The target was the C-terminal part of a transcriptional regulatory protein from Streptomycetaceae.

Target sequence: MRLAPKECAVLELLMRADGAVLSAEHLLEKGWDEHADPFTNAVRLVIHTLRRKLGTPQLVHTATGAGYYLGSR

Starting minibinder sequence: DDDDDDDDDDDLDFLIKLIQYKFQRAANRAPPSPSPKAHKTIETYLEILVILLDLDQAEEILDKLSDKFADTNPIVKRYIDYFLMLVRKKKAQ

Predicted starting complex, target first:
Amino acid sequence: MRLAPKECAVLELLMRADGAVLSAEHLLEKGWDEHADPFTNAVRLVIHTLRRKLGTPQLVHTATGAGYYLGSR
Amino acid sequence: DDDDDDDDDDDLDFLIKLIQYKFQRAANRAPPSPSPKAHKTIETYLEILVILLDLDQAEEILDKLSDKFADTNPIVKRYIDYFLMLVRKKKAQ
């Protein structure tokens, strides 16, 4: 399987969080540099691609209004 | 290199090592009895390992992990062996 560098970075951040919810702003700050446009949808696009590549069962989840987290089911 | 494996290979290798570390840490902390919370953590890391690795690598890593936990945590060993069976089944296809 191949993951793009930003896909790897996001997955690493979610894994290091041990299932805690990370906001899009947190992912942008840690996975992109400080010059990243805060209104970008780059995080959402990376999450979309990551979900597609990881397949089923879904391991990357959305906590509506709060962010994303890693977990079985 | 020119074999389609630029920075992506280095990043993936790091993730595989990180997942193995996280799995072993969770497995060492897991209670010896069945627990739904410990199940999900262990299962999540095993799922990610099997997804990221090719089938030969997955079999090798899971086999070593199964041996490591055979005496220390038989519940964890059962989870590893389930995924090992799935990997072997896919290789036979």
């Amino acid at each position: 399987m191949r993951l793009a560098p930003k896909e790897c970075a996001v997955l690493e951040l979610l894994m290091r969080a041990d299932g805690a919810v990370l906001s899009a702003e947190h992912l942008l700050e840690k996975g992109w540099d400080e010059h990243a446009d805060p209104f970008t949808n780059a995080v959402r696009l990376v999450i979309h691609t990551l979900r597609r590549k990881l397949g089923t069962p879904q391991l990357v989840h959305t906590a509506t209004g709060a962010g994303y987290y890693l977990g079985s089911r | 290199d020119d074999d389609d494996d630029d920075d992506d290979d280095d990043d993936l290798d790091f993730l595989i090592k990180l997942i193995q570390y996280k799995f072993q840490r969770a497995a060492n902390r897991a209670p010896p009895s069945p627990s739904p919370k410990a199940h999900k953590t262990i299962e999540t890391y095993l799922e990610i390992l099997v997804i990221l690795l090719d089938l030969d690598q997955a079999e090798e890593i899971l086999d070593k992990l199964s041996d490591k936990f055979a005496d220390t945590n038989p519940i964890v060993k059962r989870y590893i062996d389930y995924f090992l069976m799935l990997v072997r089944k896919k290789k036979a296809q």

All structures and binding outcomes described here were computed, not measured experimentally.

## Variant 1: L12P and Y45R

In terms of predicted binding, L12P with Y45R was a step backward from the baseline, the best design so far and initially the starting sequence. Leu12, in binder helix 1, had grazed target Met1 and Cys8, while Tyr45, in helix 2, had hydrogen-bonded to target Asp18. The variant could not be placed reliably on the target. Proline may have disrupted the helix, or arginine may have fitted poorly, but the effects were not separated.

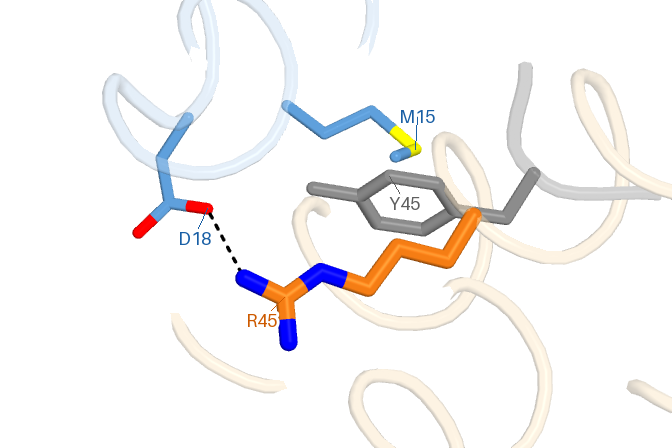
Y45R is shown near target Met15 and Asp18, with the old side chain in gray, the new one in orange and target residues in blue. These views use one predicted model apiece and draw its polar contacts as dashes; the discussion ignores those that don't recur across predictions.

## Variant 2: L15W

Versus the baseline, the L15W variant was predicted to be the weaker binder. Leu15, in binder helix 1, had rested against Cys8, Glu12 and Met15 along a target helix. Tryptophan gave no dependable binding arrangement, suggesting that its large ring did not fit this space.

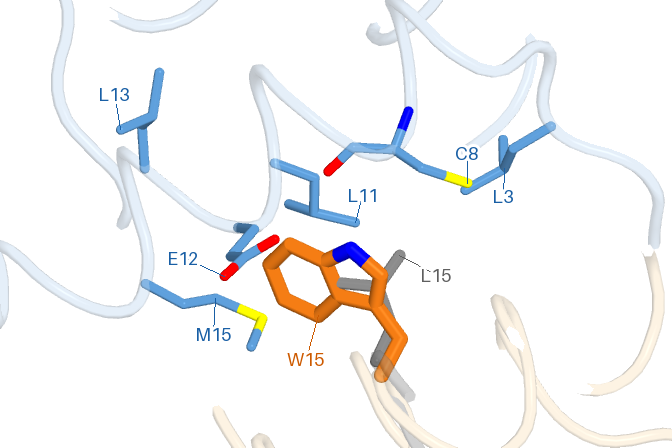
L15W is overlaid on the earlier pose, with target residues including Cys8, Leu11, Glu12 and Met15.

## Variant 3: L15K

L15K was expected to weaken binding. The contacts of binder Leu15 gave way to an uncertain placement on the target. Although lysine could in principle pair with target Glu12, a flexible, charged side chain was probably a poor substitute for leucine against target Cys8 and Met15.

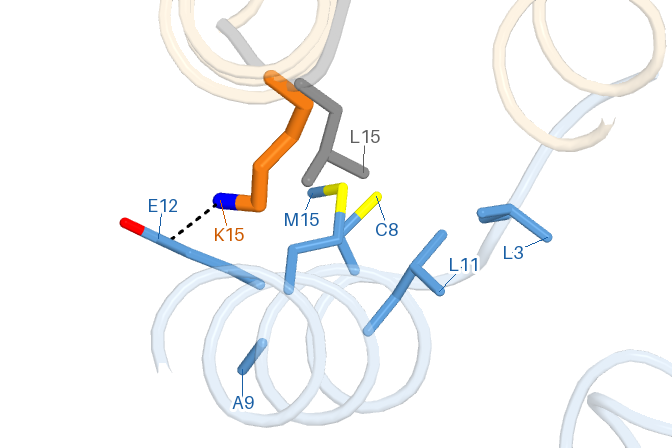
L15K is shown with target residues including Cys8, Leu11, Glu12 and Met15.

## Variant 4: L15W and K22Y

For the variant combining L15W and K22Y, predicted binding deteriorated. The edits replaced both Leu15 and Lys22, which had formed a salt bridge from binder helix 1 to Asp18 in a target loop. No reliable complex emerged. Because L15W had been unfavorable alone, the result said little about tyrosine at position 22.

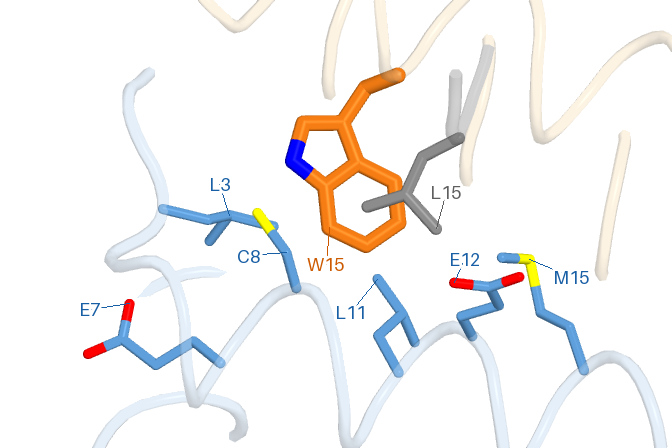
L15W is shown with target residues including Leu3, Cys8, Glu12 and Met15.

## Variant 5: K22R

K22R put the binder on par with the baseline in predicted binding. Arginine kept the salt bridge to target Asp18, lay against target Arg16 and hydrogen-bonded to its backbone. Binder Leu15 also gained contact with target Leu11, and binder Tyr45 with target Met15. Repulsion between the two arginines may have offset these additions, and Lys22 was retained.

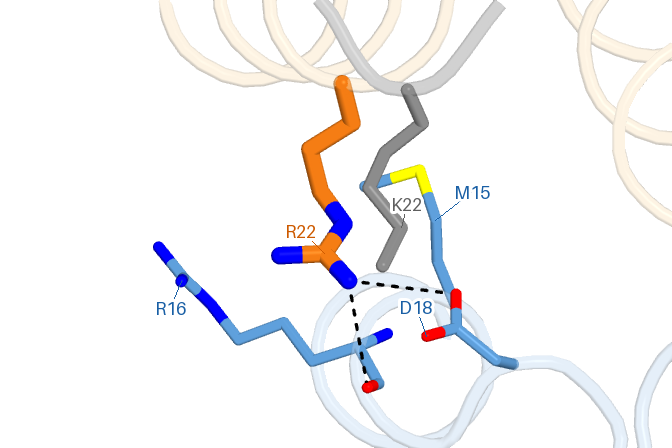
K22R is shown with target Met15, Arg16 and Asp18.

## Variant 6: D4T

Applied to the baseline, D4T was computed to be binding-neutral and was not adopted. Asp4, in the binder's acidic N-terminal loop, had only brushed target Arg2, and threonine made no lasting contact. Binder Leu18 lost its contacts with target Glu12 and Arg16, with little apparent cost.

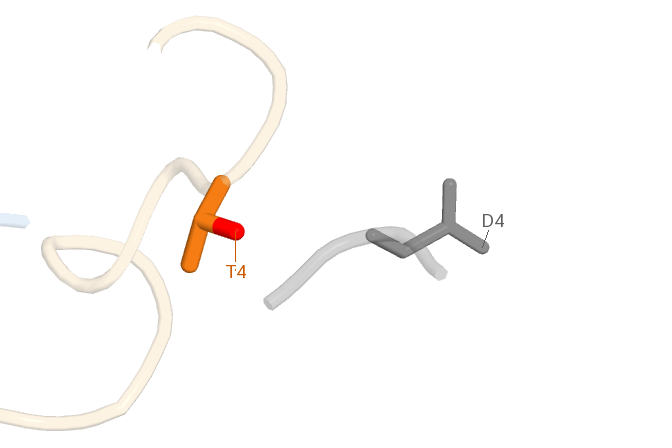
D4T is shown with the old binder overlaid on the new pose and no target residue close enough to draw.

## Variant 7: T41N

In terms of predicted binding, T41N was an improvement and became the baseline. Thr41, in binder helix 2, had made no consistent target contact, whereas asparagine just reached target Asp18. Binder Ile48 gained contact with target Met15, and binder Leu18 lost contact with target Glu12. A polar amide may suit the vicinity of an aspartate, but these small shifts did not clearly explain the gain.

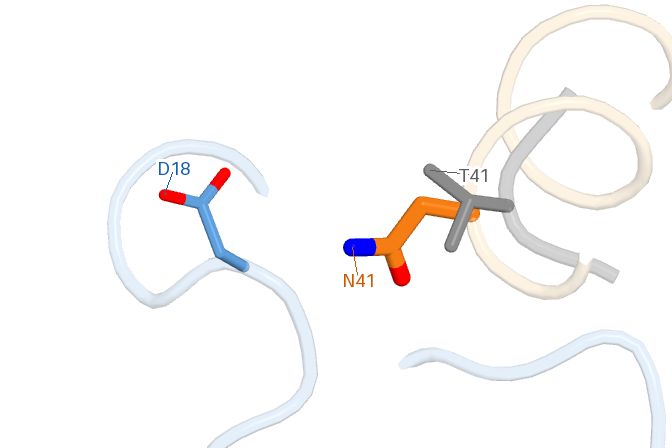
T41N is shown with target Asp18.

## Variant 8: I48V and I51A

Versus the baseline, the variant with I48V and I51A was predicted to be the stronger binder, and both edits were carried forward. In binder helix 2, Ile48 had contacted target Met15 and Leu70, and valine kept only Leu70. Ile51 had rested on target Met1 and Leu54, whereas alanine lightly touched these and target Leu59. Binder Thr44 regained a contact with target Leu70. Smaller nonpolar side chains may have let the helix settle better against this hydrophobic surface, although neither edit could be credited individually.

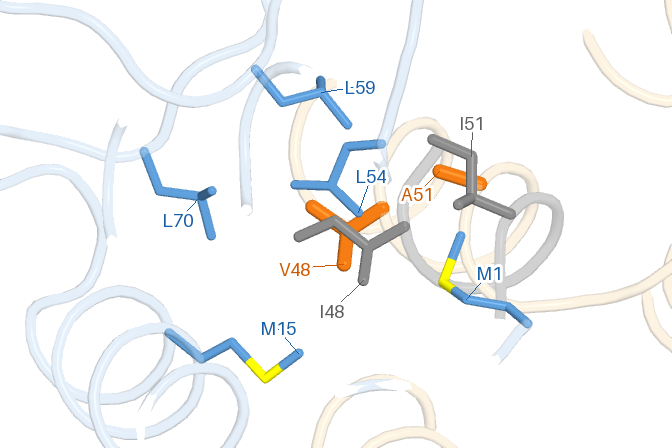
I48V and I51A are shown with target Met1, Met15, Leu54, Leu59 and Leu70.

## Variant 9: K40I

K40I was expected to leave binding essentially as it was. Neither lysine nor isoleucine at this position in binder helix 2 engaged the target consistently, which probably explained the indifference to charge. The baseline kept Lys40.

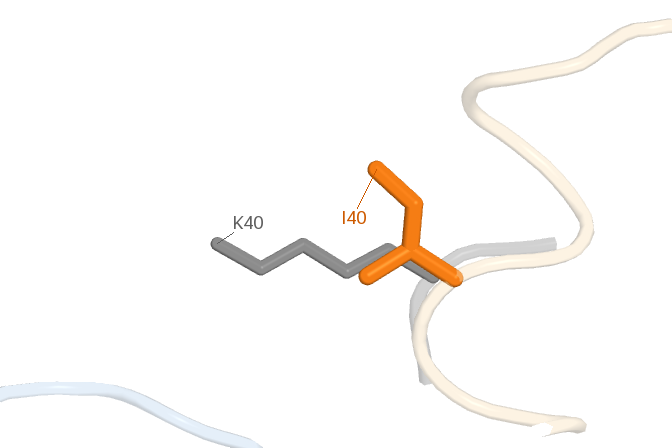
K40I is shown with no target residue close enough to draw.

## Variant 10: L18N

For the L18N variant, predicted binding declined. Leu18, in binder helix 1, had lain against target Met15 and Arg16, whereas asparagine hydrogen-bonded to target Glu12. Binder Leu15 also lost contact with target Met15, while binder Leu12 and Leu52 picked up target Leu3 and Leu11, respectively. The new interactions apparently did not compensate for reduced nonpolar coverage of target Met15.

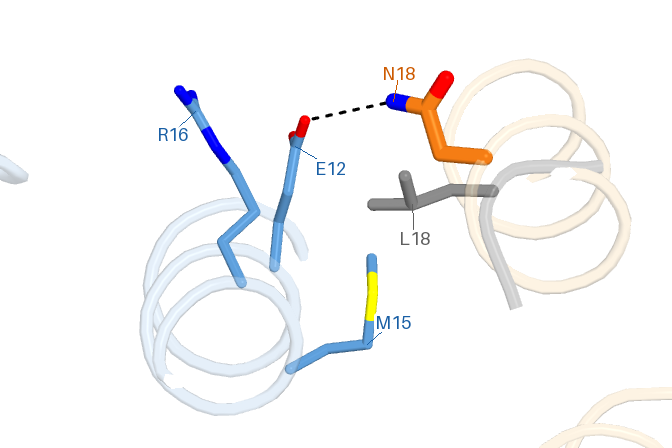
L18N is shown with target Glu12, Met15 and Arg16.

## Variant 11: K22L

K22L made the binder superior to the baseline in predicted binding and was adopted. Binder Lys22 had by this point combined its salt bridge to target Asp18 with a contact to target Met15. Leucine kept only the latter. Together with the neutral K22R result, this suggested that nonpolar contact with the methionine was worth more here than a charge pair, which often contributes little when exposed to water.

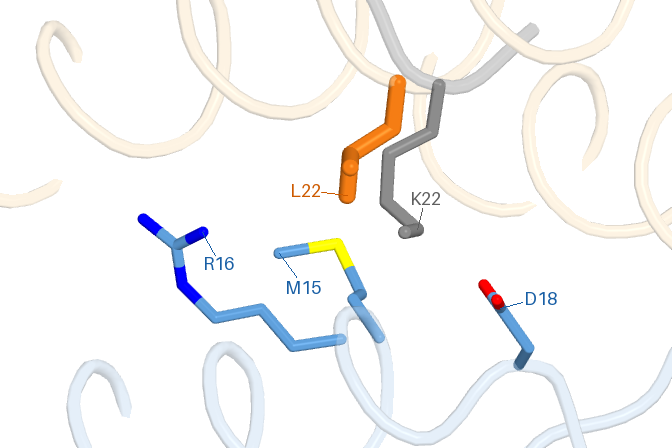
K22L is shown with target Met15, Arg16 and Asp18.

## Variant 12: L15Y

Applied to the baseline, L15Y was predicted to disfavor binding strongly. Binder Leu15 had been seated against target Cys8 and Glu12, and with tyrosine the binding geometry became uncertain. Alongside the tryptophan and lysine results, this pointed to a snug site suited to a medium-sized aliphatic side chain.

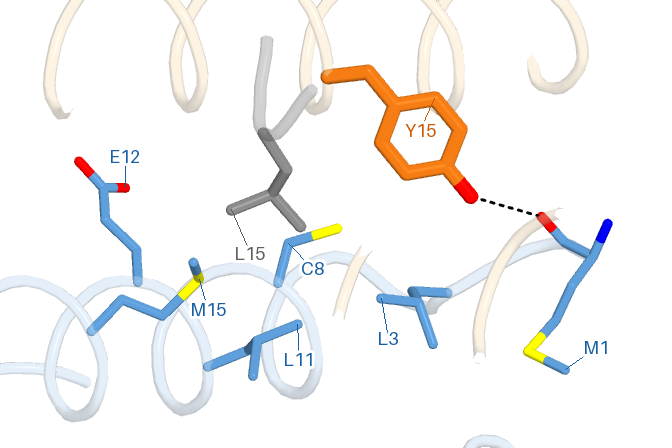
L15Y is shown with target residues including Cys8, Leu11, Glu12 and Met15.

## Variant 13: I19K

In terms of predicted binding, I19K was a large step backward. Ile19, in binder helix 1, had contacted target Met15, and the lysine variant had no well-defined position on the target. The edit probably introduced a charge into the nonpolar cluster around that methionine.

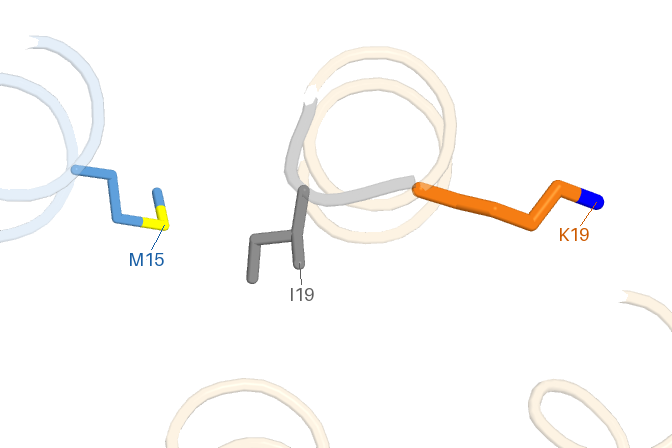
I19K is overlaid on the earlier pose, with target Met15.

## Variant 14: D6S

Versus the baseline, the D6S variant was predicted to bind about equally well and was not kept. Asp6, in the binder's N-terminal loop, had made glancing contact with target Arg2, which serine did not maintain. As at position 4, this peripheral charge appeared dispensable.

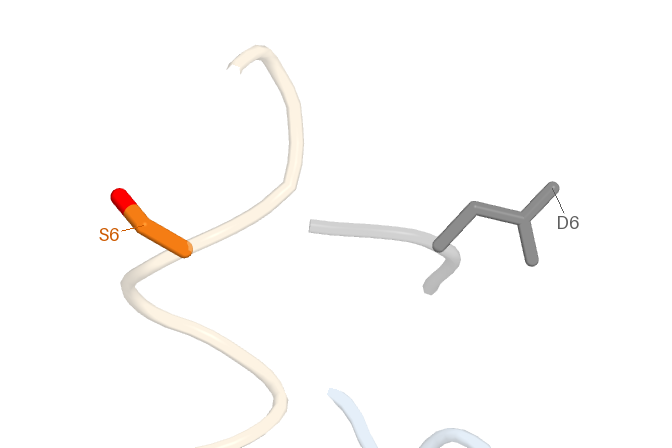
D6S is shown with the old binder overlaid on the new pose and no target residue close enough to draw.

## Variant 15: E47A

E47A was expected to improve binding and joined the baseline. Glu47, in binder helix 2, had pressed against Leu59 in a target loop, while alanine only skimmed target Leu59 and Ser72. The gain may have come from removing a carboxylate from beside a hydrophobic residue, or from alanine's preference for helices.

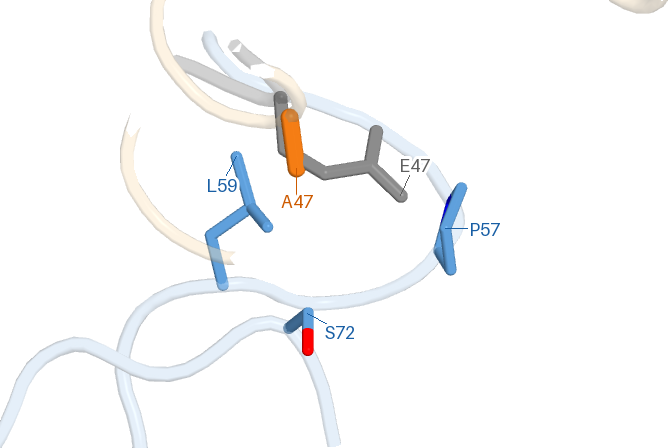
E47A is shown with target Pro57, Leu59 and Ser72.

## Variant 16: P32A

For the P32A variant, predicted binding persisted largely unchanged. Position 32 lay in a binder loop, where neither residue made sustained contact with the target. Proline's rigidity seemed unimportant there, and the baseline was left as it was.

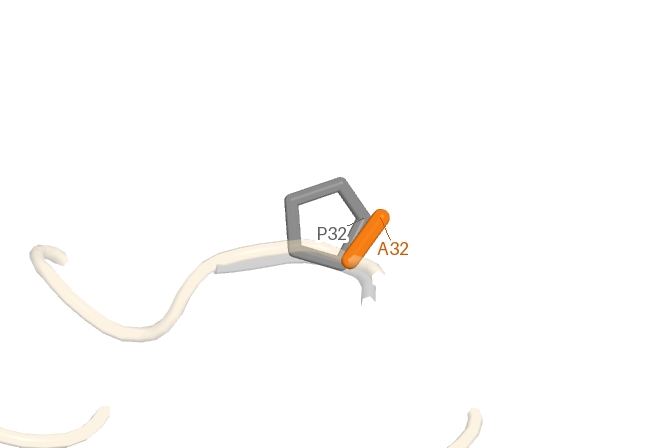
P32A is shown with no target residue close enough to draw.

## Variant 17: F14V

F14V made the binder inferior to the baseline in predicted binding. Phe14, in binder helix 1, had lain against target Glu12, but valine made no stable contact, and binder Leu18 lost its contact with target Met15. New contacts from binder Tyr45 to target Met15 and from binder Leu52 to target Leu54 did not make up the difference. Valine was probably too short to cover the surface that the ring had reached.

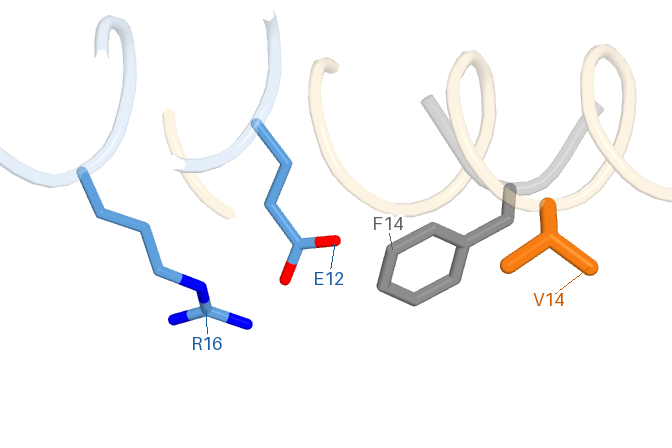
F14V is shown with target Glu12 and Arg16.

## Variant 18: I16A and K40I

Applied to the baseline, I16A with K40I was predicted to disfavor binding strongly. Neither Ile16, in binder helix 1, nor binder Lys40 had engaged the target consistently, yet no credible complex was obtained, so direct contacts did not explain the loss. K40I had been neutral on an earlier baseline, which cast suspicion on I16A, perhaps through disturbed packing within the binder. That edit was not tested alone.

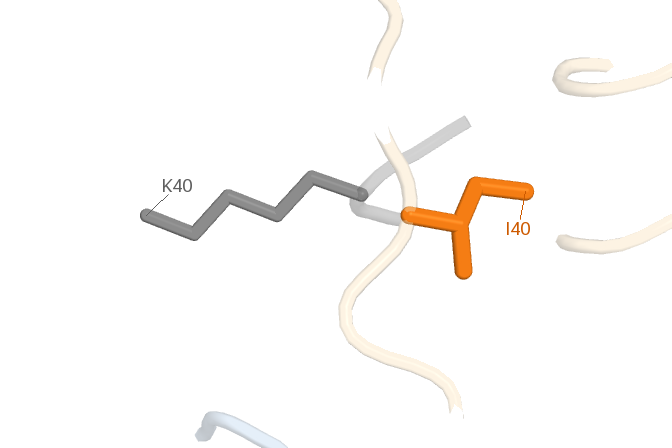
K40I is overlaid on the earlier pose, with no target residue close enough to draw.

## Final design and target preferences

The best design carried K22L, T41N, E47A, I48V and I51A. It was predicted to bind far better than the starting design, with a confidently modelled interface.

Final sequence: DDDDDDDDDDDLDFLIKLIQYLFQRAANRAPPSPSPKAHKNIETYLAVLVALLDLDQAEEILDKLSDKFADTNPIVKRYIDYFLMLVRKKKAQ

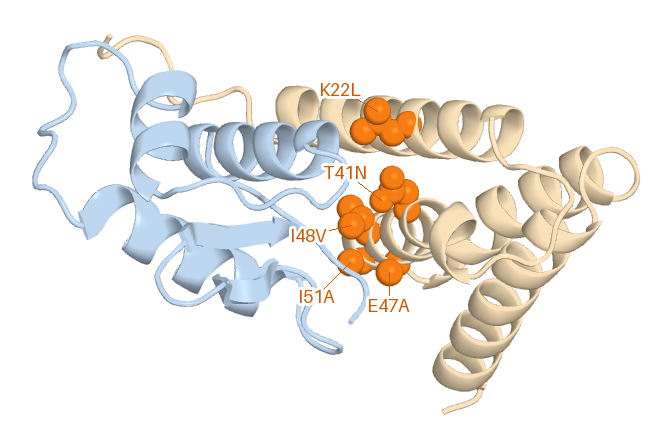
The final complex is shown with the target in pale blue, the binder in pale orange and the side chains that differ from the start as orange spheres.

The predictions favored nonpolar coverage of the target helix bearing Cys8, Glu12, Met15 and Arg16. Binder Leu15, Leu18, Ile19 and Leu22 converged on target Met15, with the large ring of binder Phe14 against target Glu12. On binder helix 2, the predictions favored small nonpolar residues: valine at 48 against target Leu70, in combination with alanine at 51, and alanine at 47 near target Leu59. Asparagine was preferred to threonine at binder position 41.

The final model also retained a salt bridge from binder Asp8 to target Arg2, and hydrogen bonds from binder Thr44 to the backbone of target Ser72 and from binder Tyr45 to target Asp18. None of these was tested in isolation. Single edits at binder positions 4, 6, 32 and 40 made little predicted difference.

The predictions argued against aromatic residues at binder position 15, lysine at 15 or 19, asparagine at 18 and a short side chain at 14. Proline at 12 and alanine at 16 remained suspect, although each appeared only alongside another edit. Around target Met15, well-fitted aliphatic side chains were favored over added hydrogen bonds or charge pairs.